Interviewer: How does a small protein grip a surface where long, positively charged side chains lie among tyrosines and small hydrophobic patches? That is the problem posed by this HTH merR-type domain-containing protein from Gammaproteobacteria.

The target sequence is: MKSITQVSRALSMPVKTIRYYDDIGLLGTISRASNGYRQFTDANIAQLRLIKSARIAGFSIDESKELIALFNDNNRASKEVKALTSEKISALKEKINELNNIVKNLEFLHDACAGDEQSQCSILDGLSKKT

The starting minibinder is: SSELESLINELIALAKEVEPGKSKTITAELNGKEHTVDLIHEDDLYFIAVARPGSDLFVEYNVPERILTAARQNGEVLAEYDATQFEEAEKYLN

In silico complex, binder last:
Amino acid sequence: MKSITQVSRALSMPVKTIRYYDDIGLLGTISRASNGYRQFTDANIAQLRLIKSARIAGFSIDESKELIALFNDNNRASKEVKALTSEKISALKEKINELNNIVKNLEFLHDACAGDEQSQCSILDGLSKKT
Amino acid sequence: SSELESLINELIALAKEVEPGKSKTITAELNGKEHTVDLIHEDDLYFIAVARPGSDLFVEYNVPERILTAARQNGEVLAEYDATQFEEAEKYLN
């Protein structure tokens, strides 16, 4: 059993975030000591690690809940996990492409800007243009 | 600094009322902007989470209960520690 502070340090996850995931029911039943503090099992820590990884990968809270349900069912169909992750991979690749275009545009505008106090600068003009 | 000192004094007053495993949310103005501040009491420590209203982004610090008690009795010590703890909040939230 580990305290919330030990889990927070081990996972680099804020205490507020761990409490939130518990409060919205993403974790199973969390044990409490007689003094009211949360106590975490290895299973709870594994679920939190999965949530952290899923959130970084762009899964929503609801999608993370689905992943936890599949994780807890050791023999649940890997087909469902693969389908969920395939959809996310595609969405992330699309976002990466859009971010790369933004970087290219900023690099172009940055290279064109004089960077002095008196010159007009195209950076703001280029960024405000909508398509 | 007076806004930060006011926030710290409010948190010190609240610390006695936040039971183990519980938290309380207040609002505070820092650098002319409103923030939400959570005081969280876990593992005999206090955690302070600072965010803009409606933002998912926040900065969290821990402050041992004994530091809050000492700061109430000696404001100079708290001001030193608080300046260090809250510098990152301005960077993160601006």
């Amino acid at each position: 059993m580990k305290s919330i502070t030990q889990v927070s340090r081990a996972l680099s996850m804020p205490v507020k975030t761990i409490r939130y995931y518990d409060d919205i029911g993403l974790l199973g039943t969390i044990s409490r000591a007689s003094n009211g503090y949360r106590q975490f099992t290895d299973a709870n820590i594994a679920q939190l690690r999965l949530i952290k990884s899923a959130r970084i990968a762009g899964f929503s809270i609801d999608e993370s809940k689905e992943l936890i349900a599949l994780f807890n069912d050791n023999n649940r169909a890997s087909k469902e996990v693969k389908a969920l992750t395939s959809e996310k991979i595609s969405a992330l690749k699309e976002k990466i492409n859009e971010l790369n275009n933004i970087v290219k545009n900023l690099e172009f505008l940055h290279d064109a800007c004089a960077g002095d106090e008196q010159s007009q600068c195209s950076i703001l003009d280029g960024l405000s243009k909508k398509t | 600094s007076s806004e930060l000192e006011s926030l710290i004094n409010e948190l010190i007053a609240l610390a006695k009322e936040v039971e183990p495993g519980k938290s309380k949310t207040i609002t505070a103005e820092l650098n002319g902007k409103e923030h939400t501040v959570d005081l969280i009491h876990e593992d005999d420590l206090y955690f302070i989470a600072v965010a803009r209203p409606g933002s998912d982004l926040f900065v969290e610090y821990n402050v041992p209960e004994r530091i809050l008690t000492a700061a109430r009795q000696n404001g100079e010590v708290l001001a030193e520690y608080d300046a260090t703890q809250f510098e990152e909040a301005e960077k993160y939230l601006n």

Designer: In general, acidic groups complement such charges, while nonpolar side chains cover the patches. All the structures and outcomes we discuss are model predictions, untested by experiment.

Interviewer: With the starting design as the reference, what does F58S do to affinity?

Designer: It lowers predicted affinity sharply. Phe58, on the binder's fourth strand, rests against the target's Pro14 and Lys16. With serine there is no reliable binding pose, probably because a small polar group cannot replace the ring's nonpolar surface.

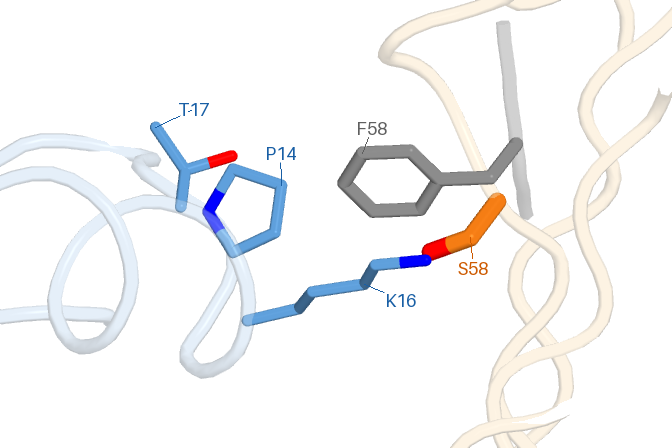
F58S overlaid on the reference pose near target Pro14, Lys16 and Thr17, with the old side chain gray, the new one orange and target residues blue. Here and below, any dashes link polar atoms that lie close in one sampled model; the description keeps to bonds found in a majority of the models.

Interviewer: True or false: D44N would outperform the reference.

Designer: False, it is predicted to fall far short. The binder's loop residue Asp44 lies against target Tyr37 and hydrogen-bonds to it through side chain and backbone. Asparagine is similar in size, yet no clear pose emerges, suggesting that the charge matters.

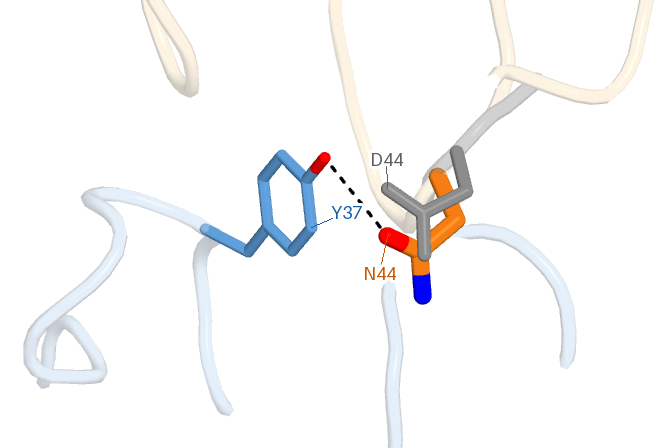
D44N beside target Tyr37.

Interviewer: Does K22E+D38S+L45V bind less or more avidly?

Designer: Much less avidly, by prediction, with no dependable pose. On the binder's strands, Lys22 grazes target Arg19, Leu45 grazes target Thr5, and Asp38 forms a salt bridge with target Lys16. Losing that bridge is a plausible cause, but the swaps come together.

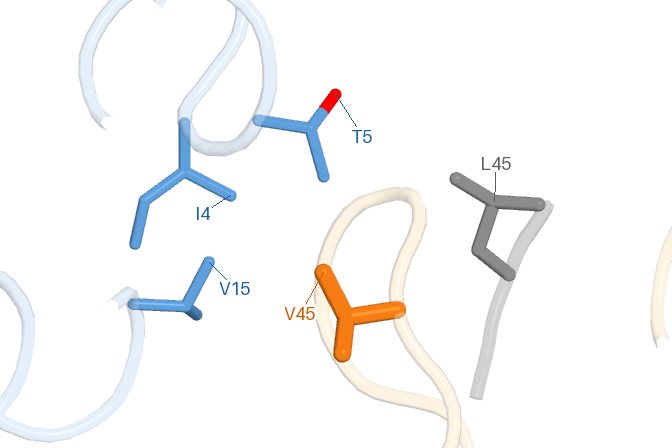
L45V near target Ile4, Thr5 and Val15.

Interviewer: Suppose K22E is introduced alone. What happens to binding?

Designer: Predicted binding increases, and this becomes the reference. Glu22, on the binder's first strand, only brushes target Arg19, as lysine did. No new contact explains the gain, though a negative charge may be more welcome near arginine.

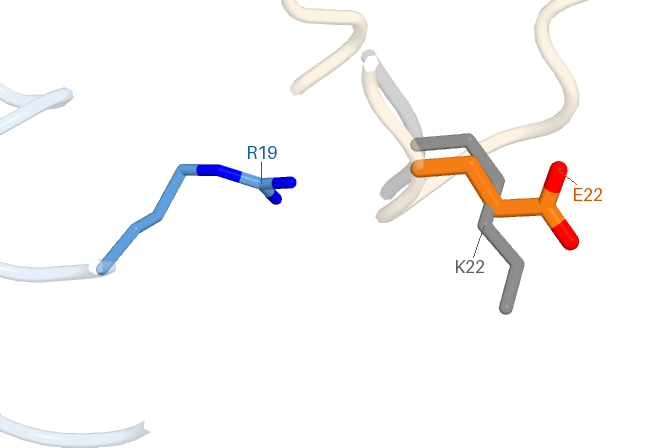
K22E near target Arg19.

Interviewer: Is E42D deleterious?

Designer: Yes, severely so in this prediction. Glu42, on the binder's second strand, touches target Ile4 and forms salt bridges with target Arg19 and Arg38. Aspartate keeps the charge but has less reach, which may be why this design finds no convincing pose.

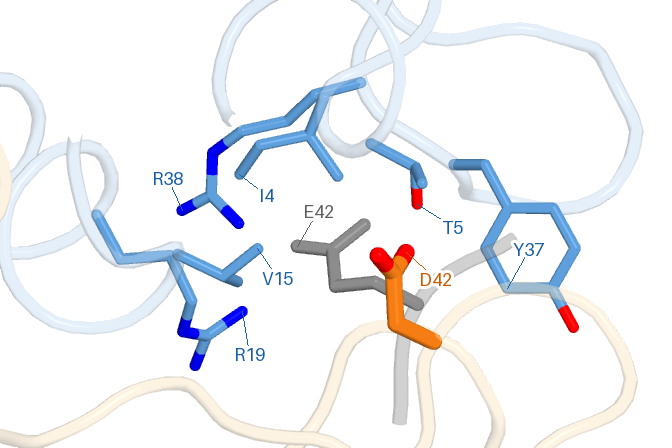
E42D overlaid on the reference pose near target Ile4, Arg19 and Arg38.

Interviewer: Does D38E+E42D+Q73M leave the target bound more firmly?

Designer: No, far less firmly in the model, and the pose is unresolved. The binder's acid facing target Lys16 lengthens, while the one facing the arginines shortens. Its loop residue Gln73 has no stable contact to lose. E42D alone already fares badly here, so we learn little about the other swaps.

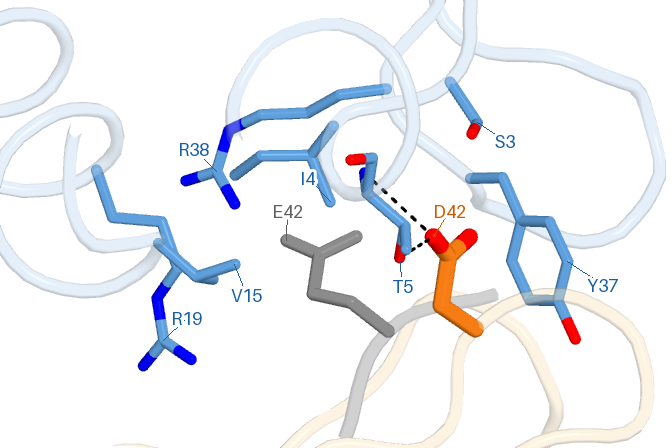
E42D among target Ile4, Arg19, Tyr37 and Arg38.

Interviewer: What does E22H+D44E+A49V do to affinity?

Designer: Predicted affinity drops steeply, with no trustworthy pose. The binder gives up its acid near target Arg19, lengthens the one at target Tyr37, and enlarges a third-strand residue just touching target Lys16. Any of these could be responsible.

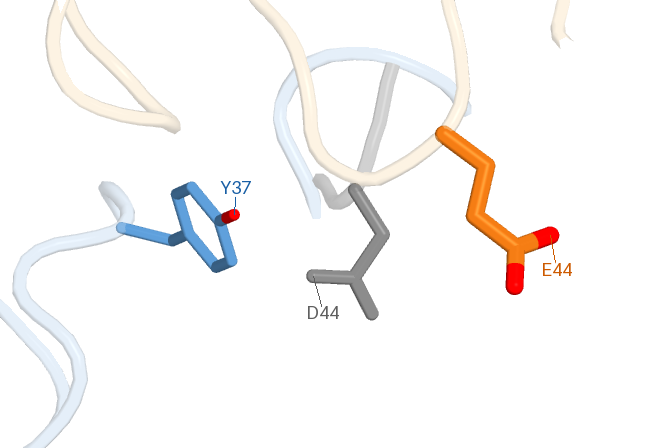
D44E overlaid on the reference pose beside target Tyr37.

Interviewer: True or false: G21E would beat the reference.

Designer: False, it is expected to do far worse. Gly21, on the binder's first strand, hydrogen-bonds to target Arg19 through its backbone. Glutamate yields no credible pose despite its complementary charge, so perhaps this close approach needs glycine's smallness or flexibility.

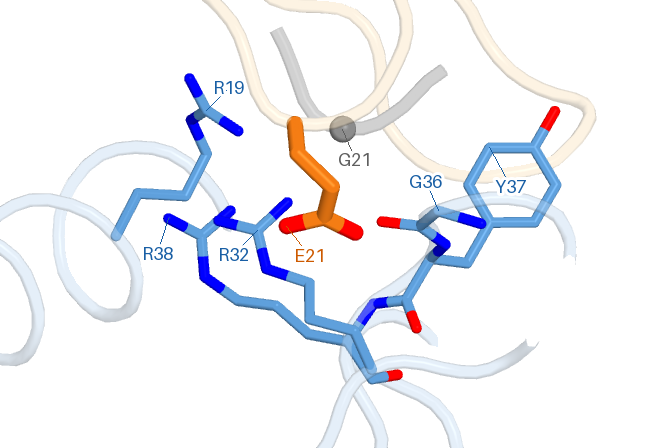
G21E overlaid on the reference pose near target Arg19, Arg32 and Arg38.

Interviewer: Would D43F bind less or more avidly?

Designer: Far less avidly, the model says. The binder's loop residue Asp43 hydrogen-bonds to target Ser3 and Thr5, and to the backbone of target Ile4 and Thr5. That is the start of a helix, where a carboxylate is often at home. Phenylalanine cannot make those bonds, which likely explains why no pose settles.

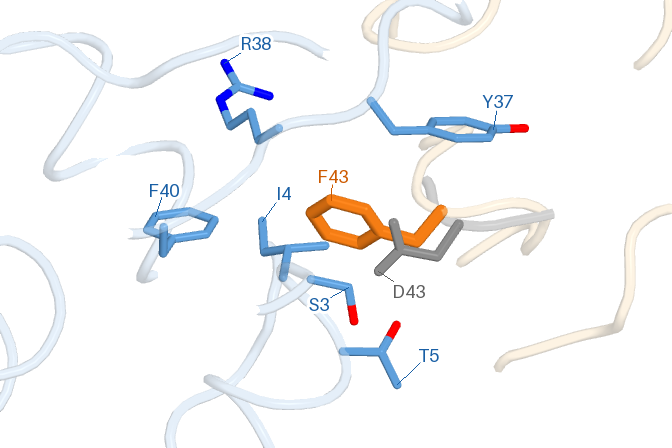
D43F overlaid on the reference pose near target Ser3, Ile4 and Thr5.

Interviewer: If L45Q goes in, what happens to binding?

Designer: It increases in the prediction, so the reference now carries K22E+L45Q. Like leucine, Gln45 on the binder's third strand merely skims target Thr5. Elsewhere, binder Glu65 gains a salt bridge with target Arg9, binder Ala71 meets target Pro14, and binder Asp43 nestles against target Ser3. Binder Asp44 loses its side-chain hydrogen bond to target Tyr37. The benefit seems indirect.

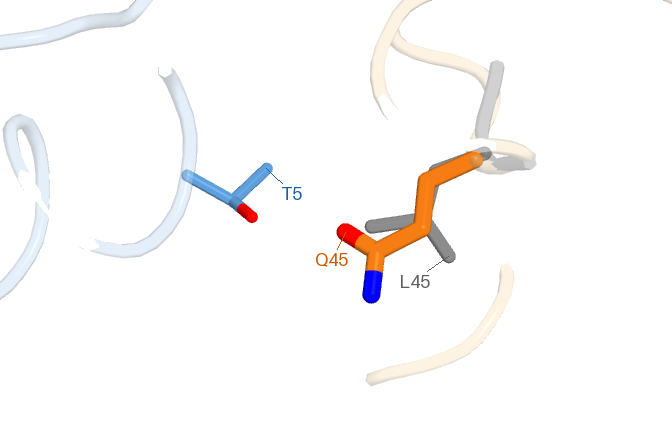
L45Q near target Thr5.

Interviewer: Is D38T+D43S+E65P deleterious?

Designer: Yes, strongly, by prediction, and no reliable pose remains. The binder loses the acids that pair with target Lys16 and Arg9, plus the one at the start of the target helix. Their individual costs cannot be separated.

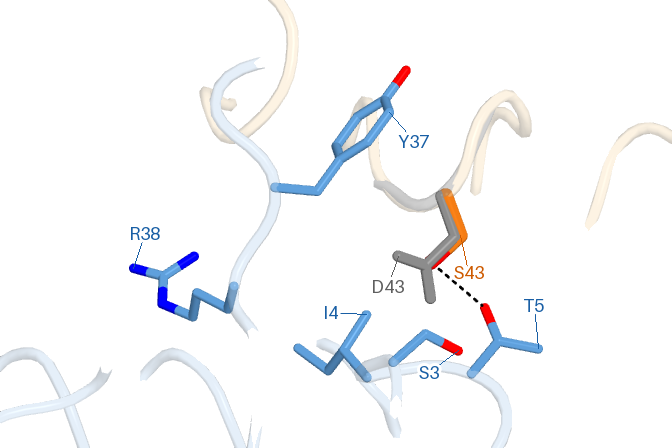
D43S near target Ser3, Ile4 and Thr5.

Interviewer: I'm curious whether N74M holds the target more firmly.

Designer: No, the predicted hold is much weaker. The binder's loop residue Asn74 makes a backbone hydrogen bond to target Tyr21, whereas methionine keeps no lasting contact. Binder Asp44 regains its bond to target Tyr37, but binder His41 loses packing there, binder Asp43 loses packing on target Ser3, and the bridge to target Arg9 goes. The side chain may influence how the loop sits.

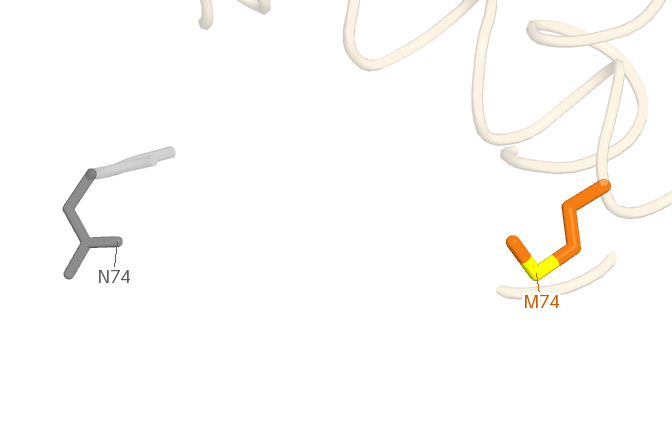
N74M with the reference binder overlaid on the new pose, and no target residue close enough to draw.

Interviewer: What does E42D do to affinity now that Gln45 is present?

Designer: Nothing meaningful; predicted affinity holds steady and the reference stays. Binder Asp42 gives up the bridge to target Arg19 but keeps target Ile4 and Arg38, adding a bond to the Arg38 backbone and contact with target Tyr37. Binder Gly21 also reaches Arg38. In exchange, binder Asp43 loses its bonds to the helix backbone, and binder Gln73 its bond to target Thr17. The shorter acid can evidently fit, depending on the surrounding sequence.

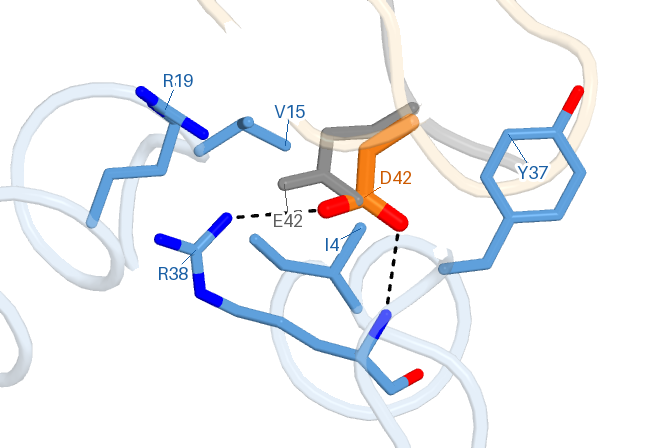
E42D near target Ile4, Arg19, Tyr37 and Arg38.

Interviewer: True or false: F58L+E60L+A71T would outperform the reference.

Designer: False, it is predicted to trail badly, without a clear pose. All these binder strand positions touch target Pro14. Phe58 also covers target Lys16, and Glu60 hydrogen-bonds to the backbone of target Val15 and Lys16, which leucine's side chain cannot do. That loss is one suspect, alongside the altered packing.

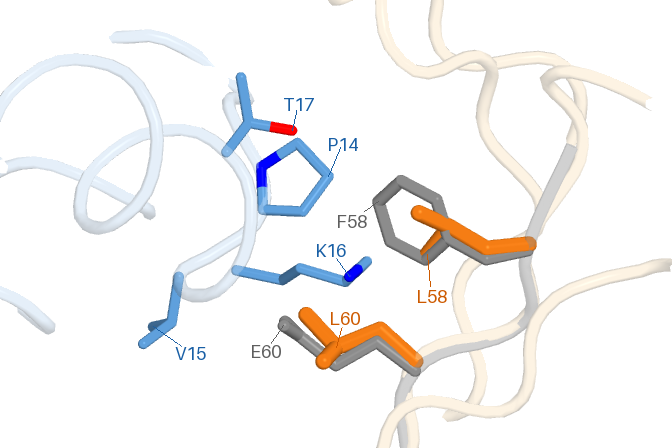
F58L+E60L overlaid on the reference pose near target Pro14, Val15 and Lys16.

Interviewer: Is N74T a less or more avid binder?

Designer: Much less avid, as modelled. Like methionine, threonine loses the backbone bond to target Tyr21, with the same changes at target Tyr37, Ser3 and Arg9. Being small and polar is apparently not enough; its branching may disfavor the loop's shape.

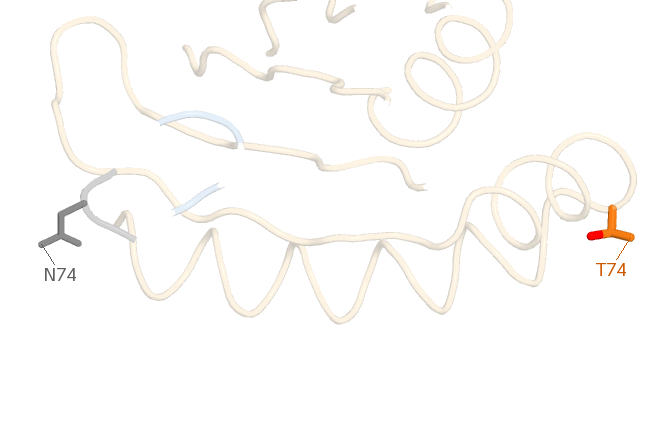
N74T with the reference binder overlaid on the new pose, and no target residue near enough to show.

Interviewer: Suppose we introduce E42D+Q73M+N74S. What happens?

Designer: Computed binding increases, making this the reference. Binder Met73 keeps glutamine's contacts with target Thr17 and Tyr20, and adds packing against target Lys16 and a backbone bond to target Tyr21. Binder Ser74 retains its own bond to Tyr21 and touches target Arg55. Binder Asp42 settles at target Arg38 as before, Asp43 again loses its bonds to the helix backbone, and binder Ile40 gains contact with target Val15. Since E42D alone is neutral here, the loop swaps probably contribute, but neither is isolated.

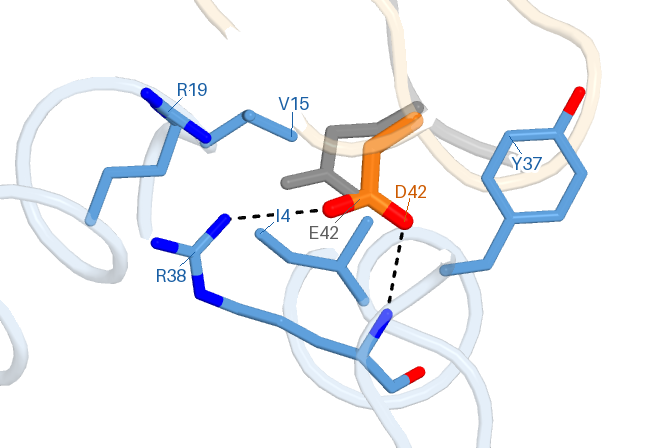
E42D beside target Ile4, Tyr37 and Arg38.

Interviewer: Is G75A deleterious?

Designer: Yes, the predicted loss is large. The binder's loop residue Gly75 lightly touches target residues including Met13, Pro14, Thr17 and Tyr21. Alanine leaves no dependable pose, perhaps because its methyl group crowds them or restricts the turn.

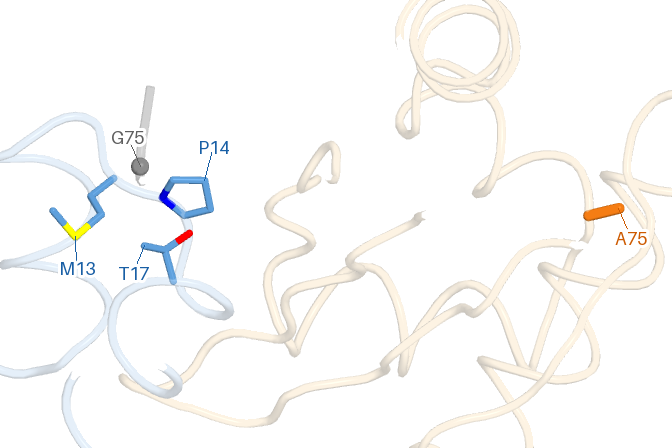
G75A overlaid on the reference pose near target Met13, Pro14 and Thr17.

Interviewer: Which design is best overall?

Designer: The one carrying K22E+E42D+L45Q+Q73M+N74S, predicted to bind far better than the start, with a confidently modelled interface.

Its sequence is: SSELESLINELIALAKEVEPGESKTITAELNGKEHTVDLIHDDDQYFIAVARPGSDLFVEYNVPERILTAARMSGEVLAEYDATQFEEAEKYLN

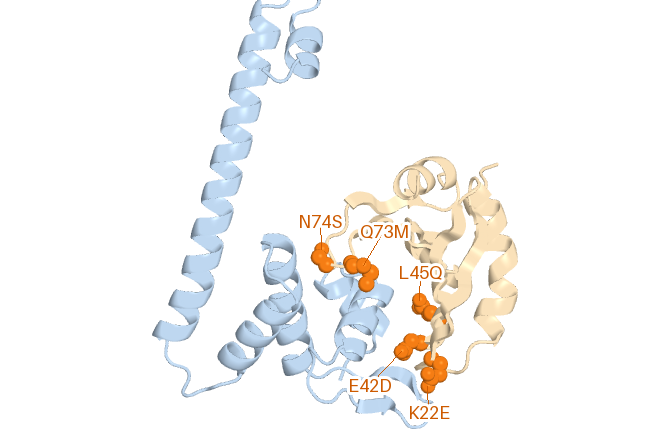
The final complex, with the target pale blue, the binder pale orange and side chains that differ from the start as orange spheres.

Interviewer: So what does this target want from a binder?

Designer: The predictions favor well-placed acids: binder Asp38 at target Lys16, Asp42 at Arg38, Asp43 at Ser3 and Thr5, Asp44 at Tyr37, Glu60 at the Val15 and Lys16 backbone, and Glu65 at Arg9. Support for the binder's Asp38, Glu60 and Glu65 comes only from contacts and combined swaps.

They also favor nonpolar cover, with binder Phe58 over target Pro14 and Lys16, and binder Met73 against target Lys16 and Tyr20. At the margins, the binder does better with Glu22 and Gln45, and its position 74 suits asparagine or, in combination, serine.

They argue against adding side chains at the binder's Gly21 and Gly75, shrinking Phe58 to serine, replacing Asp43 or Asp44, or putting methionine or threonine at 74. Finally, as binder position 42 shows, a swap needs judging in the sequence that will carry it.